Biochemist: Which surface does this minibinder cover? The target is a Roadblock/LC7 domain-containing protein from Deinococci.

Its sequence is: MLEPSLDLYGETFERVEAVLADLLVKSHGRYALIVDRKGFVLAHQRAVWAPKPPSLDSLATLIASNHSANLAIAQLFGENAFHESVQQGTDVGTYVEELGTEALLVTVFDGSAALGKVKLFTKLAVERIRELLAEERGPAPTLELDQGWSDGAVALMDGLFGKRTQP

The 69-residue starting binder is: SEAERLERAAQVLLRIASRLAAQGKITPAELADLRRGLQRVIYEADKDVPYYKRELRELYERVLEGIGR

Backbone model:
Amino acid sequence: MLEPSLDLYGETFERVEAVLADLLVKSHGRYALIVDRKGFVLAHQRAVWAPKPPSLDSLATLIASNHSANLAIAQLFGENAFHESVQQGTDVGTYVEELGTEALLVTVFDGSAALGKVKLFTKLAVERIRELLAEERGPAPTLELDQGWSDGAVALMDGLFGKRTQP
Amino acid sequence: SEAERLERAAQVLLRIASRLAAQGKITPAELADLRRGLQRVIYEADKDVPYYKRELRELYERVLEGIGR
């Protein structure tokens, strides 16, 4: 069974999404992704002003592969890992930082962002996300869709696909 | 636009699927598969609306099946 390297769901997932959104506001980055070592995108955010990224699947797979190569290089120097990396093109850059041993936080930016700010706020987001992942949680509350949320979600799906009938 | 409606629906379903996994109603592997499909709708629906509408319909039915568990 194919599984991601890190389980991210429920309330923790939603709080992590908020951290990624805050990272983009503060850094002026375009996109923030959490990518596991297998190339699964566990969470993502896009700045409201940013154009859509290219294929998210391709980006995640290539970043995970590049990080594996960077681990091998670090080991040749007696390091356990290079904990961060920067790729800077003419117009677009990527900043990648390890998020524990199982995942990476990726911030994609352009010339409207200062690299120093991208690095700073990505590091702060990594620390906040590590805290969220380390928190012990009580039993998840039963998922009870309140009537307003349920009605809104159902209305949206009915508008797209028509009303569902029970068998 | 229709693409924007598909994207918004996919974001809603992503949150629901995440919550189903938290309740143990779907497995981490099932969540990962749904997440991948929903993320593709979010970012690519405008490139081929009829295709991604069909894809989203299938993802929606899988989420409903998980809700019923």
């Amino acid at each position: 069974m194919l599984e991601p390297s890190l389980d991210l769901y429920g309330e923790t997932f939603e709080r992590v999404e908020a951290v990624l959104a805050d990272l983009l506001v503060k850094s002026h980055g375009r996109y923030a992704l959490i990518v596991d070592r297998k190339g699964f995108v566990l969470a993502h955010q896009r700045a409201v002003w940013a154009p859509k990224p290219p294929s998210l699947d391709s980006l995640a797979t290539l970043i995970a592969s590049n990080h594996s190569a960077n681990l091998a290089i670090a080991q040749l120097f007696g390091e356990n890992a290079f904990h961060e990396s920067v790729q800077q093109g003419t117009d677009v850059g990527t900043y990648v930082e390890e998020l524990g041993t199982e995942a990476l936080l990726v911030t994609v930016f352009d010339g409207s962002a200062a690299l120093g700010k991208v690095k700073l706020f990505t590091k702060l987001a990594v620390e906040r996300i590590r805290e969220l992942l380390a928190e012990e949680r009580g039993p998840a509350p039963t998922l009870e869709l309140d009537q307003g949320w349920s009605d809104g979600a159902v209305a949206l799906m009915d508008g797209l696909f028509g009303k569902r009938t029970q068998p | 636009s229709e693409a924007e409606r598909l994207e918004r629906a996919a974001q809603v379903l992503l949150r629901i699927a995440s919550r189903l996994a938290a309740q143990g109603k779907i497995t981490p592997a099932e969540l990962a598969d749904l997440r991948r499909g929903l993320q593709r709708v979010i970012y690519e629906a405008d490139k081929d609306v009829p295709y991604y509408k069909r894809e989203l319909r299938e993802l929606y039915e899988r989420v409903l099946e998980g809700i019923g568990r």

Structural biologist: The binder's three helices cover the target's N-terminal region around Y9 and F13, a strand and loops from F40 to L56, and a C-terminal stretch from W149 to F161. The structures are predicted, and each outcome reflects a computed assessment of the interface, not a measurement.

Biochemist: What happens in the first trial, with R5K and Q23K?

Structural biologist: Computed binding goes down sharply. In helix 1, R5 originally hydrogen-bonds to the target's G159 backbone and lies against L160, while the binder's Q23 meets target L143. The variant cannot be placed reliably, so I can neither describe its contacts nor blame one lysine.

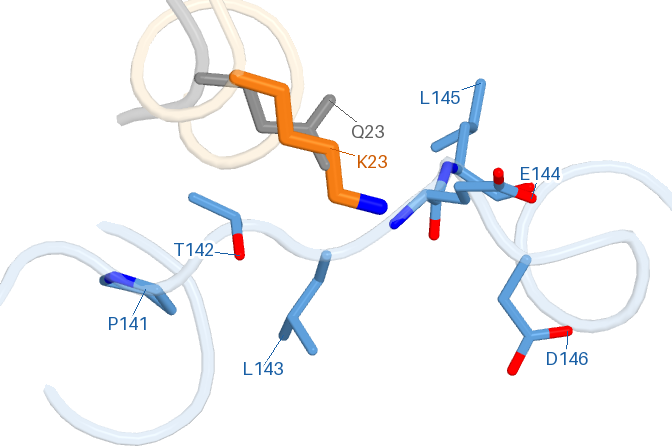
Q23K near target L143 and L145, with the old side chain gray, the new one orange and target residues blue. Throughout, dashed lines are the polar contacts of just the one model drawn; the text counts only contacts that most of the models share.

Biochemist: And I42L, in helix 2?

Structural biologist: The modelled interface is essentially unchanged. Either isomer only grazes the target's H44 and K52, which may explain the indifference, although a few contacts shift elsewhere. The starting design remains the incumbent, the best so far.

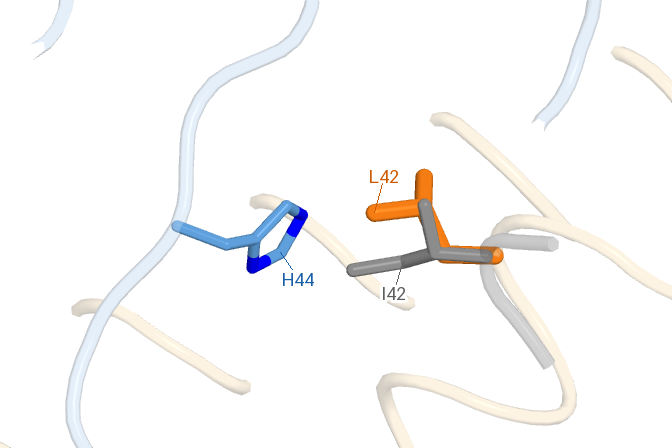
I42L beside target H44.

Biochemist: What about A9S with R35V?

Structural biologist: The modelled interface deteriorates badly. In the incumbent, A9 nestles against target L156 and M157, while binder R35 hydrogen-bonds to the target backbone at L8 and L42. Serine brings polarity to a greasy patch, and valine has no side-chain donor. Either could matter, but the variant has no dependable placement to inspect.

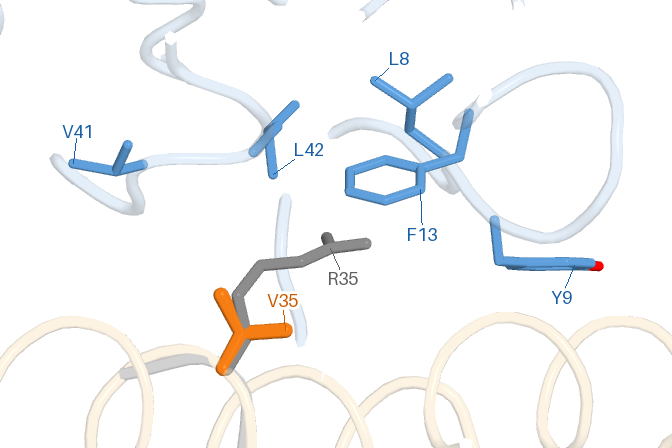
R35V, laid onto the earlier design's pose, with target L8, F13 and L42.

Biochemist: How does L31W fare?

Structural biologist: Computed binding goes up markedly, making this the incumbent. Leucine in helix 2 rests on the target's Y9. Tryptophan keeps that contact, reaches F13 and hydrogen-bonds to the L8 backbone. Its broad ring and NH donor plausibly suit a site offering both aromatic neighbours and a backbone carbonyl. Nearby, binder R35 trades its hydrogen bond to target L8 for one to V41.

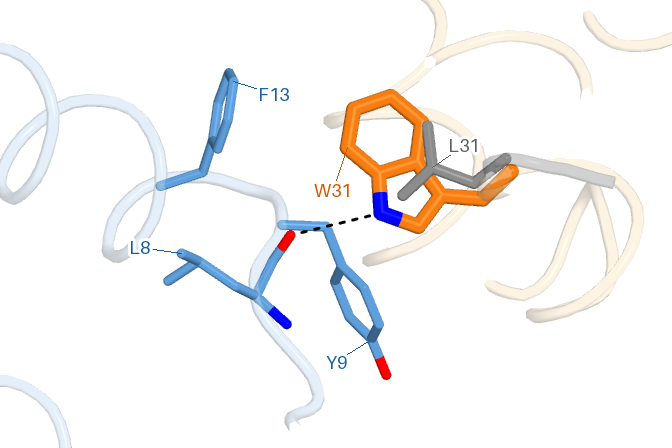
L31W with target L8, Y9 and F13.

Biochemist: On that background, what do R8Q, K53R and R57D do?

Structural biologist: The modelled interface improves, and all three substitutions carry forward. In helix 3, D57 keeps the contact with target F161 and adds a salt bridge to R164. Binder R53 retains lysine's hydrogen bond to the target's L160 backbone and also leans on that residue, while position 8 skims target L156 either way. Reversing a positive charge near an arginine is an attractive explanation, but it is not tested alone.

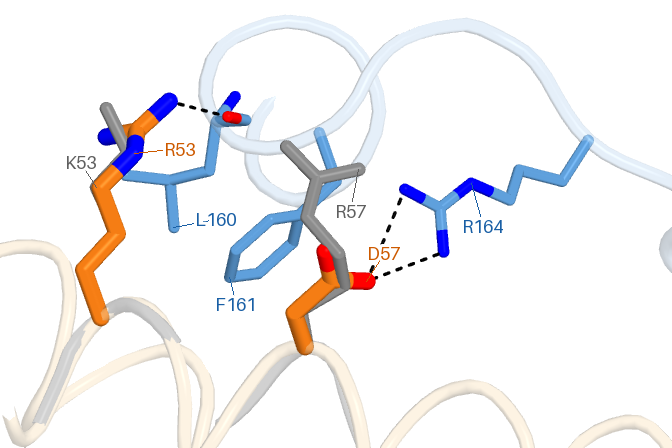
K53R and R57D with target L160, F161 and R164.

Biochemist: Suppose helix 2 takes R35K and E44A.

Structural biologist: Computed binding goes down a long way. R35 hydrogen-bonds to the target's V41 backbone, whereas lysine bonds to L42, and binder Q39 loses its own hold on V41. Alanine gives up E44's faint contact with target P54 to L56. Disturbed backbone bonding may be responsible, though the two substitutions cannot be separated.

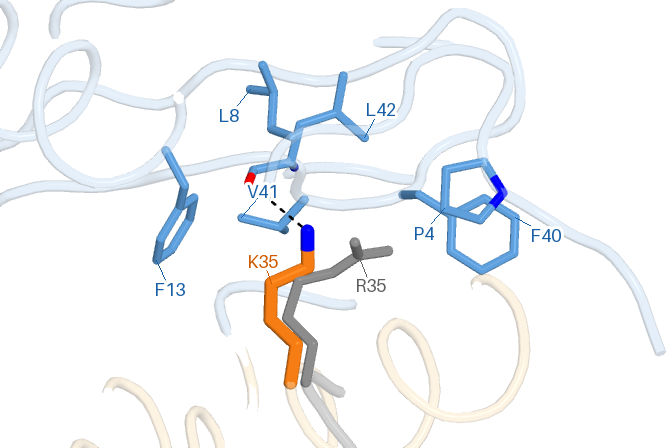
R35K with target F13, V41 and L42.

Biochemist: What comes of Q23E, Y43S and L64I together?

Structural biologist: A large deterioration of the modelled interface. Binder Y43 hydrogen-bonds to target H44 and lies against H44, P53 and L56, while serine reaches only L56. Position 23 shifts from target L145 to L143, and position 64 lets go of target R164. Reduced surface contact at several sites could add up.

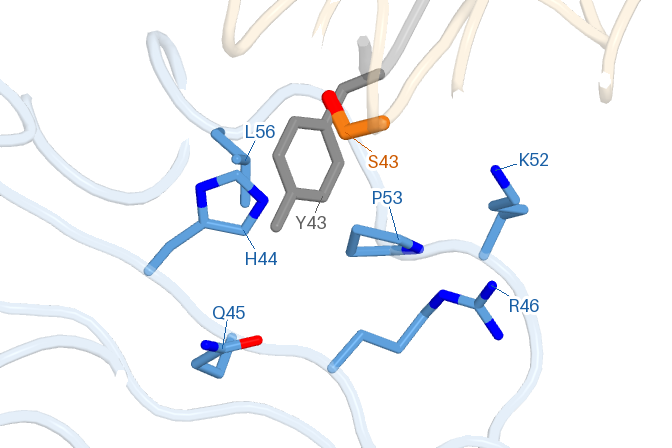
Y43S with target H44, P53 and L56.

Biochemist: And R40M with Y60M?

Structural biologist: Computed binding goes down. Neutral M40 cannot keep arginine's salt bridge to the target's D57. In helix 3, Y60 spans target M157, F161 and R164, but methionine retains only M157. The cost could lie in the lost charge pair, the lost ring or both.

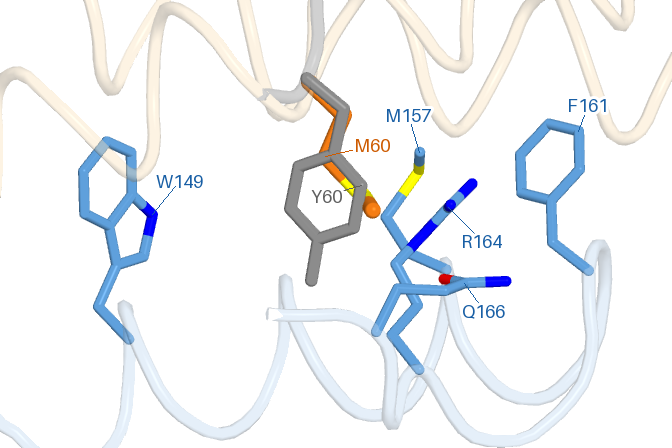
Y60M with target M157, F161 and R164.

Biochemist: What does Y43T do by itself?

Structural biologist: Computed binding holds about level, and the incumbent keeps its tyrosine. Threonine loses the hydrogen bond to target H44 yet still contacts H44, P53 and L56, so that bond appears dispensable. Its methyl group may preserve packing that serine cannot, although the serine trial includes two other substitutions.

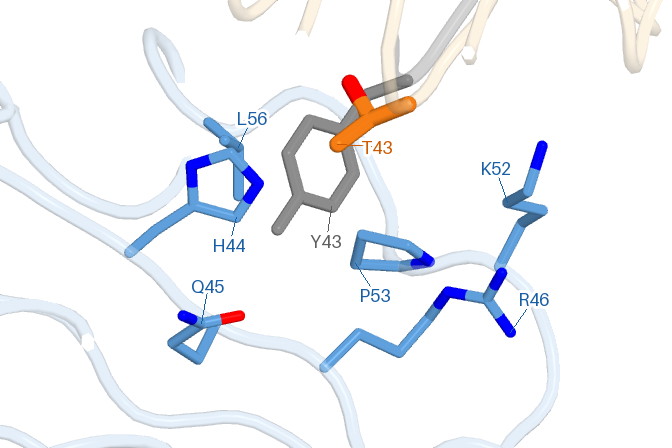
Y43T with target H44, P53 and L56.

Biochemist: How about Q8K and E44L?

Structural biologist: The modelled interface deteriorates severely. Position 8 still just brushes target L156, and leucine loses only E44's marginal contact around target P54, so the direct contacts explain little. Elsewhere, binder K47 loses a hydrogen bond to that proline's backbone, and binder L20 and Q23 leave target L145. Both trials replacing E44 fare poorly, but neither isolates it.

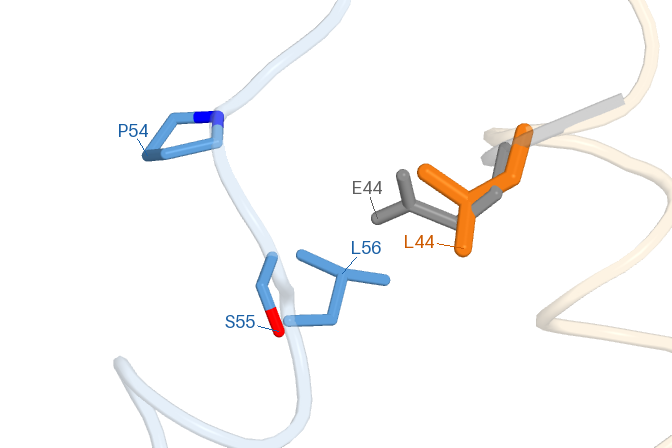
E44L with target P54, S55 and L56.

Biochemist: What follows from A9W and A21F in helix 1?

Structural biologist: Computed binding goes down steeply. F21 touches target Y9 just as alanine does. Binder position 9, however, moves from target L156 and M157 to L160, F161 and R164, and the binder's R5 and L6 both lose target L160. I infer that tryptophan is too bulky where the helices approach closely, though F21 may contribute.

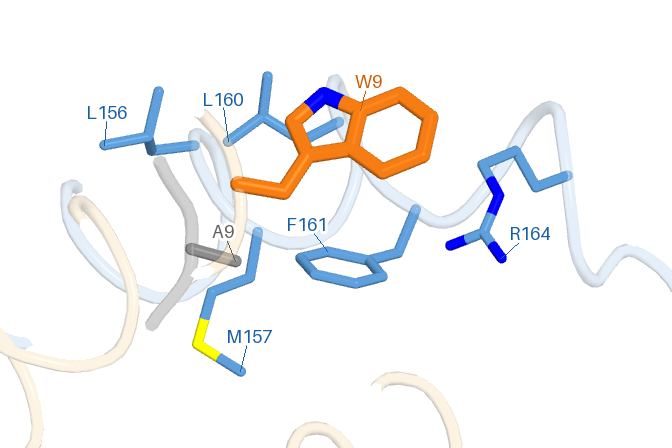
A9W with target L156, M157, L160, F161 and R164.

Biochemist: And the combination of L13M, L14Y and L56A?

Structural biologist: The modelled interface deteriorates greatly, despite new contacts. Binder M13 adds target F161 to M157, binder Y14 keeps target F13 and gains a hydrogen bond to H44, and binder A56 still touches target F161. Yet the binder's R5 and L6 again part from target L160. The local gains may come at the price of how helix 1 sits.

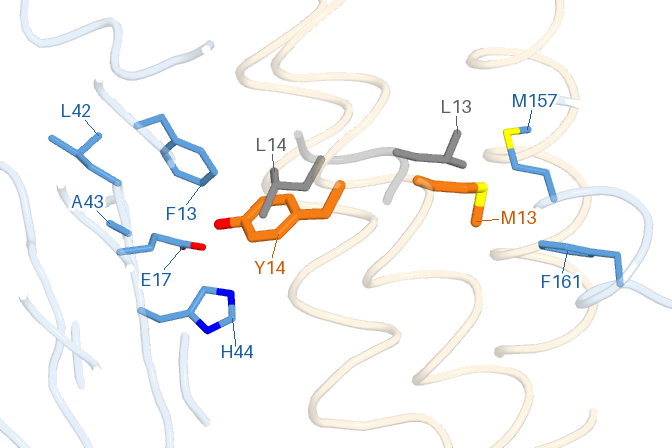
L14Y and L13M with target F13, H44, M157 and F161.

Biochemist: What about L13K alone?

Structural biologist: Computed binding goes down. Lysine contacts target M157 as leucine does, but brings a charge to a hydrophobic patch, which is probably unfavorable. Helix 1 also rearranges its contacts, with R5 leaving the target's L156 and L160 for F161.

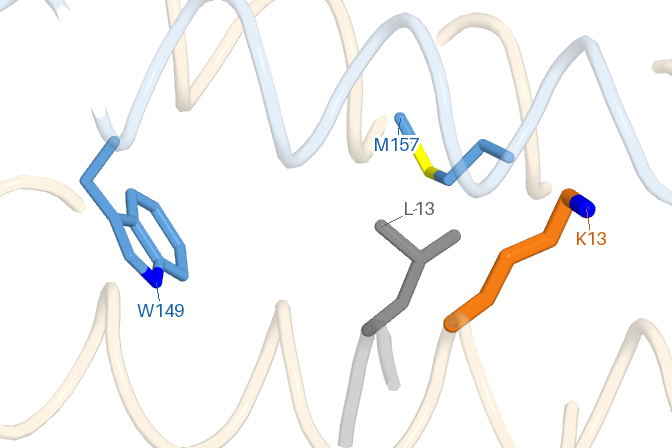
L13K with target W149 and M157.

Biochemist: How do W31F and R53L compare with the incumbent?

Structural biologist: With those, the modelled interface deteriorates substantially. Phenylalanine keeps target Y9 but loses F13 and the hydrogen bond to the L8 backbone. Leucine at 53 touches target F161 instead of bonding to the L160 backbone. Each substitution removes a donor to the target's main chain, so either could account for the loss.

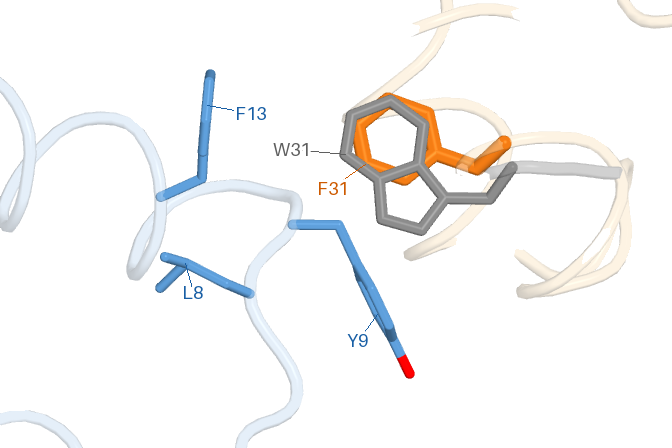
W31F with target L8, Y9 and F13.

Biochemist: What is the effect of P28L with R36Q?

Structural biologist: Computed binding goes up, and the pair joins the incumbent. Near the start of helix 2, proline scarcely reaches target D7, whereas leucine settles against both D7 and Y9. Position 36 only grazes target F40 before and after. Fuller coverage of the target's Y9 loop seems the likelier cause, though the glutamine may also help.

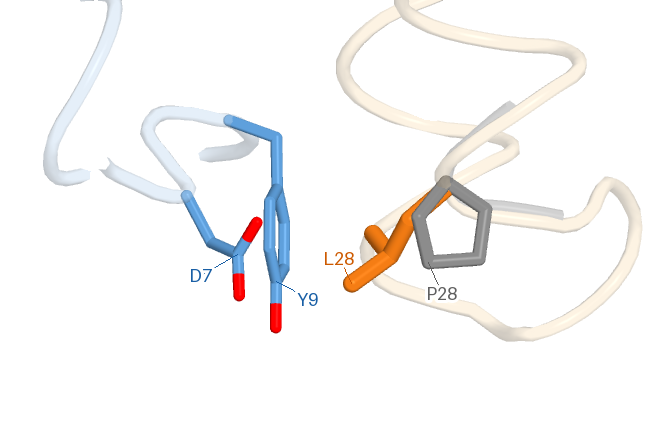
P28L with target D7 and Y9.

Biochemist: And I42L on this incumbent?

Structural biologist: This time the modelled interface deteriorates. Isoleucine now rests against target H44, and leucine loses that contact while keeping the backbone hydrogen bond to target K52. Side-chain branching apparently matters once the position is engaged, so a substitution that is neutral in one background can be costly in another.

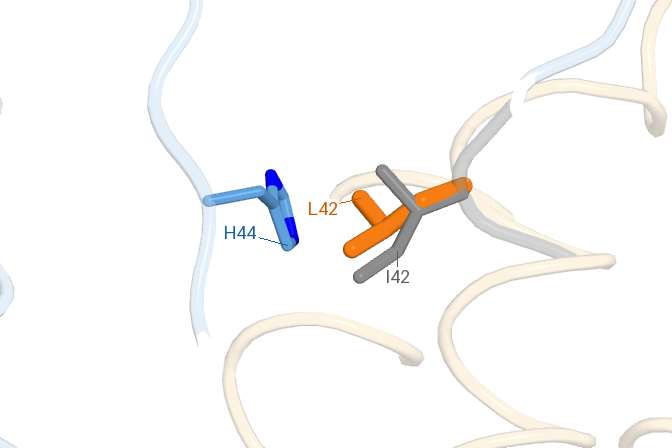
I42L next to target H44.

Biochemist: What do L6M, L20F and Y60L give?

Structural biologist: Computed binding goes down heavily. Position 6 loosens its contact with target L160, position 20 switches from target L145 to W149, and position 60 keeps target M157 but loses F161 and R164. That narrowing echoes Y60M and suggests the ring's reach is useful, although neither trial changes Y60 alone.

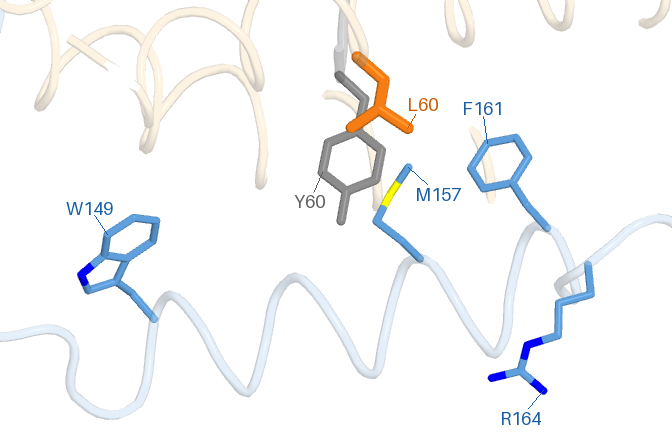
Y60L with target M157, F161 and R164.

Biochemist: Which design is best overall?

Structural biologist: The one carrying R8Q, P28L, L31W, R36Q, K53R and R57D. Its interface is confidently predicted, and its computed binding is far above that of the start.

Its sequence is: SEAERLEQAAQVLLRIASRLAAQGKITLAEWADLRQGLQRVIYEADKDVPYYRRELDELYERVLEGIGR

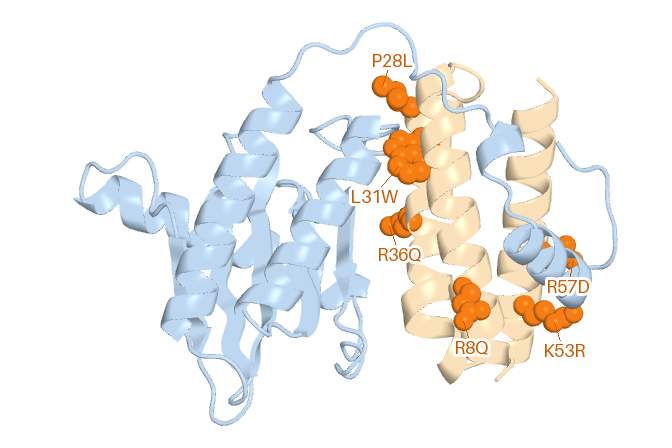
The whole final complex, with the target pale blue, the binder pale orange and side chains that differ from the start as orange spheres.

Biochemist: So what does this target want from a binder?

Structural biologist: The predictions most clearly favor tryptophan at binder position 31, covering target Y9 and F13 while bonding to the backbone, probably helped by leucine at 28. Further along helix 2, they favor isoleucine at 42 against target H44 and accept tyrosine or threonine at 43. The binder's R35 and Q39, both bonded to the target's V41 backbone, appear worth keeping.

Against the target's C-terminal region, they prefer leucine to lysine at binder position 13. Combined substitutions suggest, less firmly, a small alanine at 9, a hydrogen-bond donor at 53, aspartate at 57 facing target R164, and tyrosine at 60. They argue for caution in replacing binder E44, and against removing donors to the target backbone or adding bulk or charge where helix 1 meets the target's hydrophobic helix.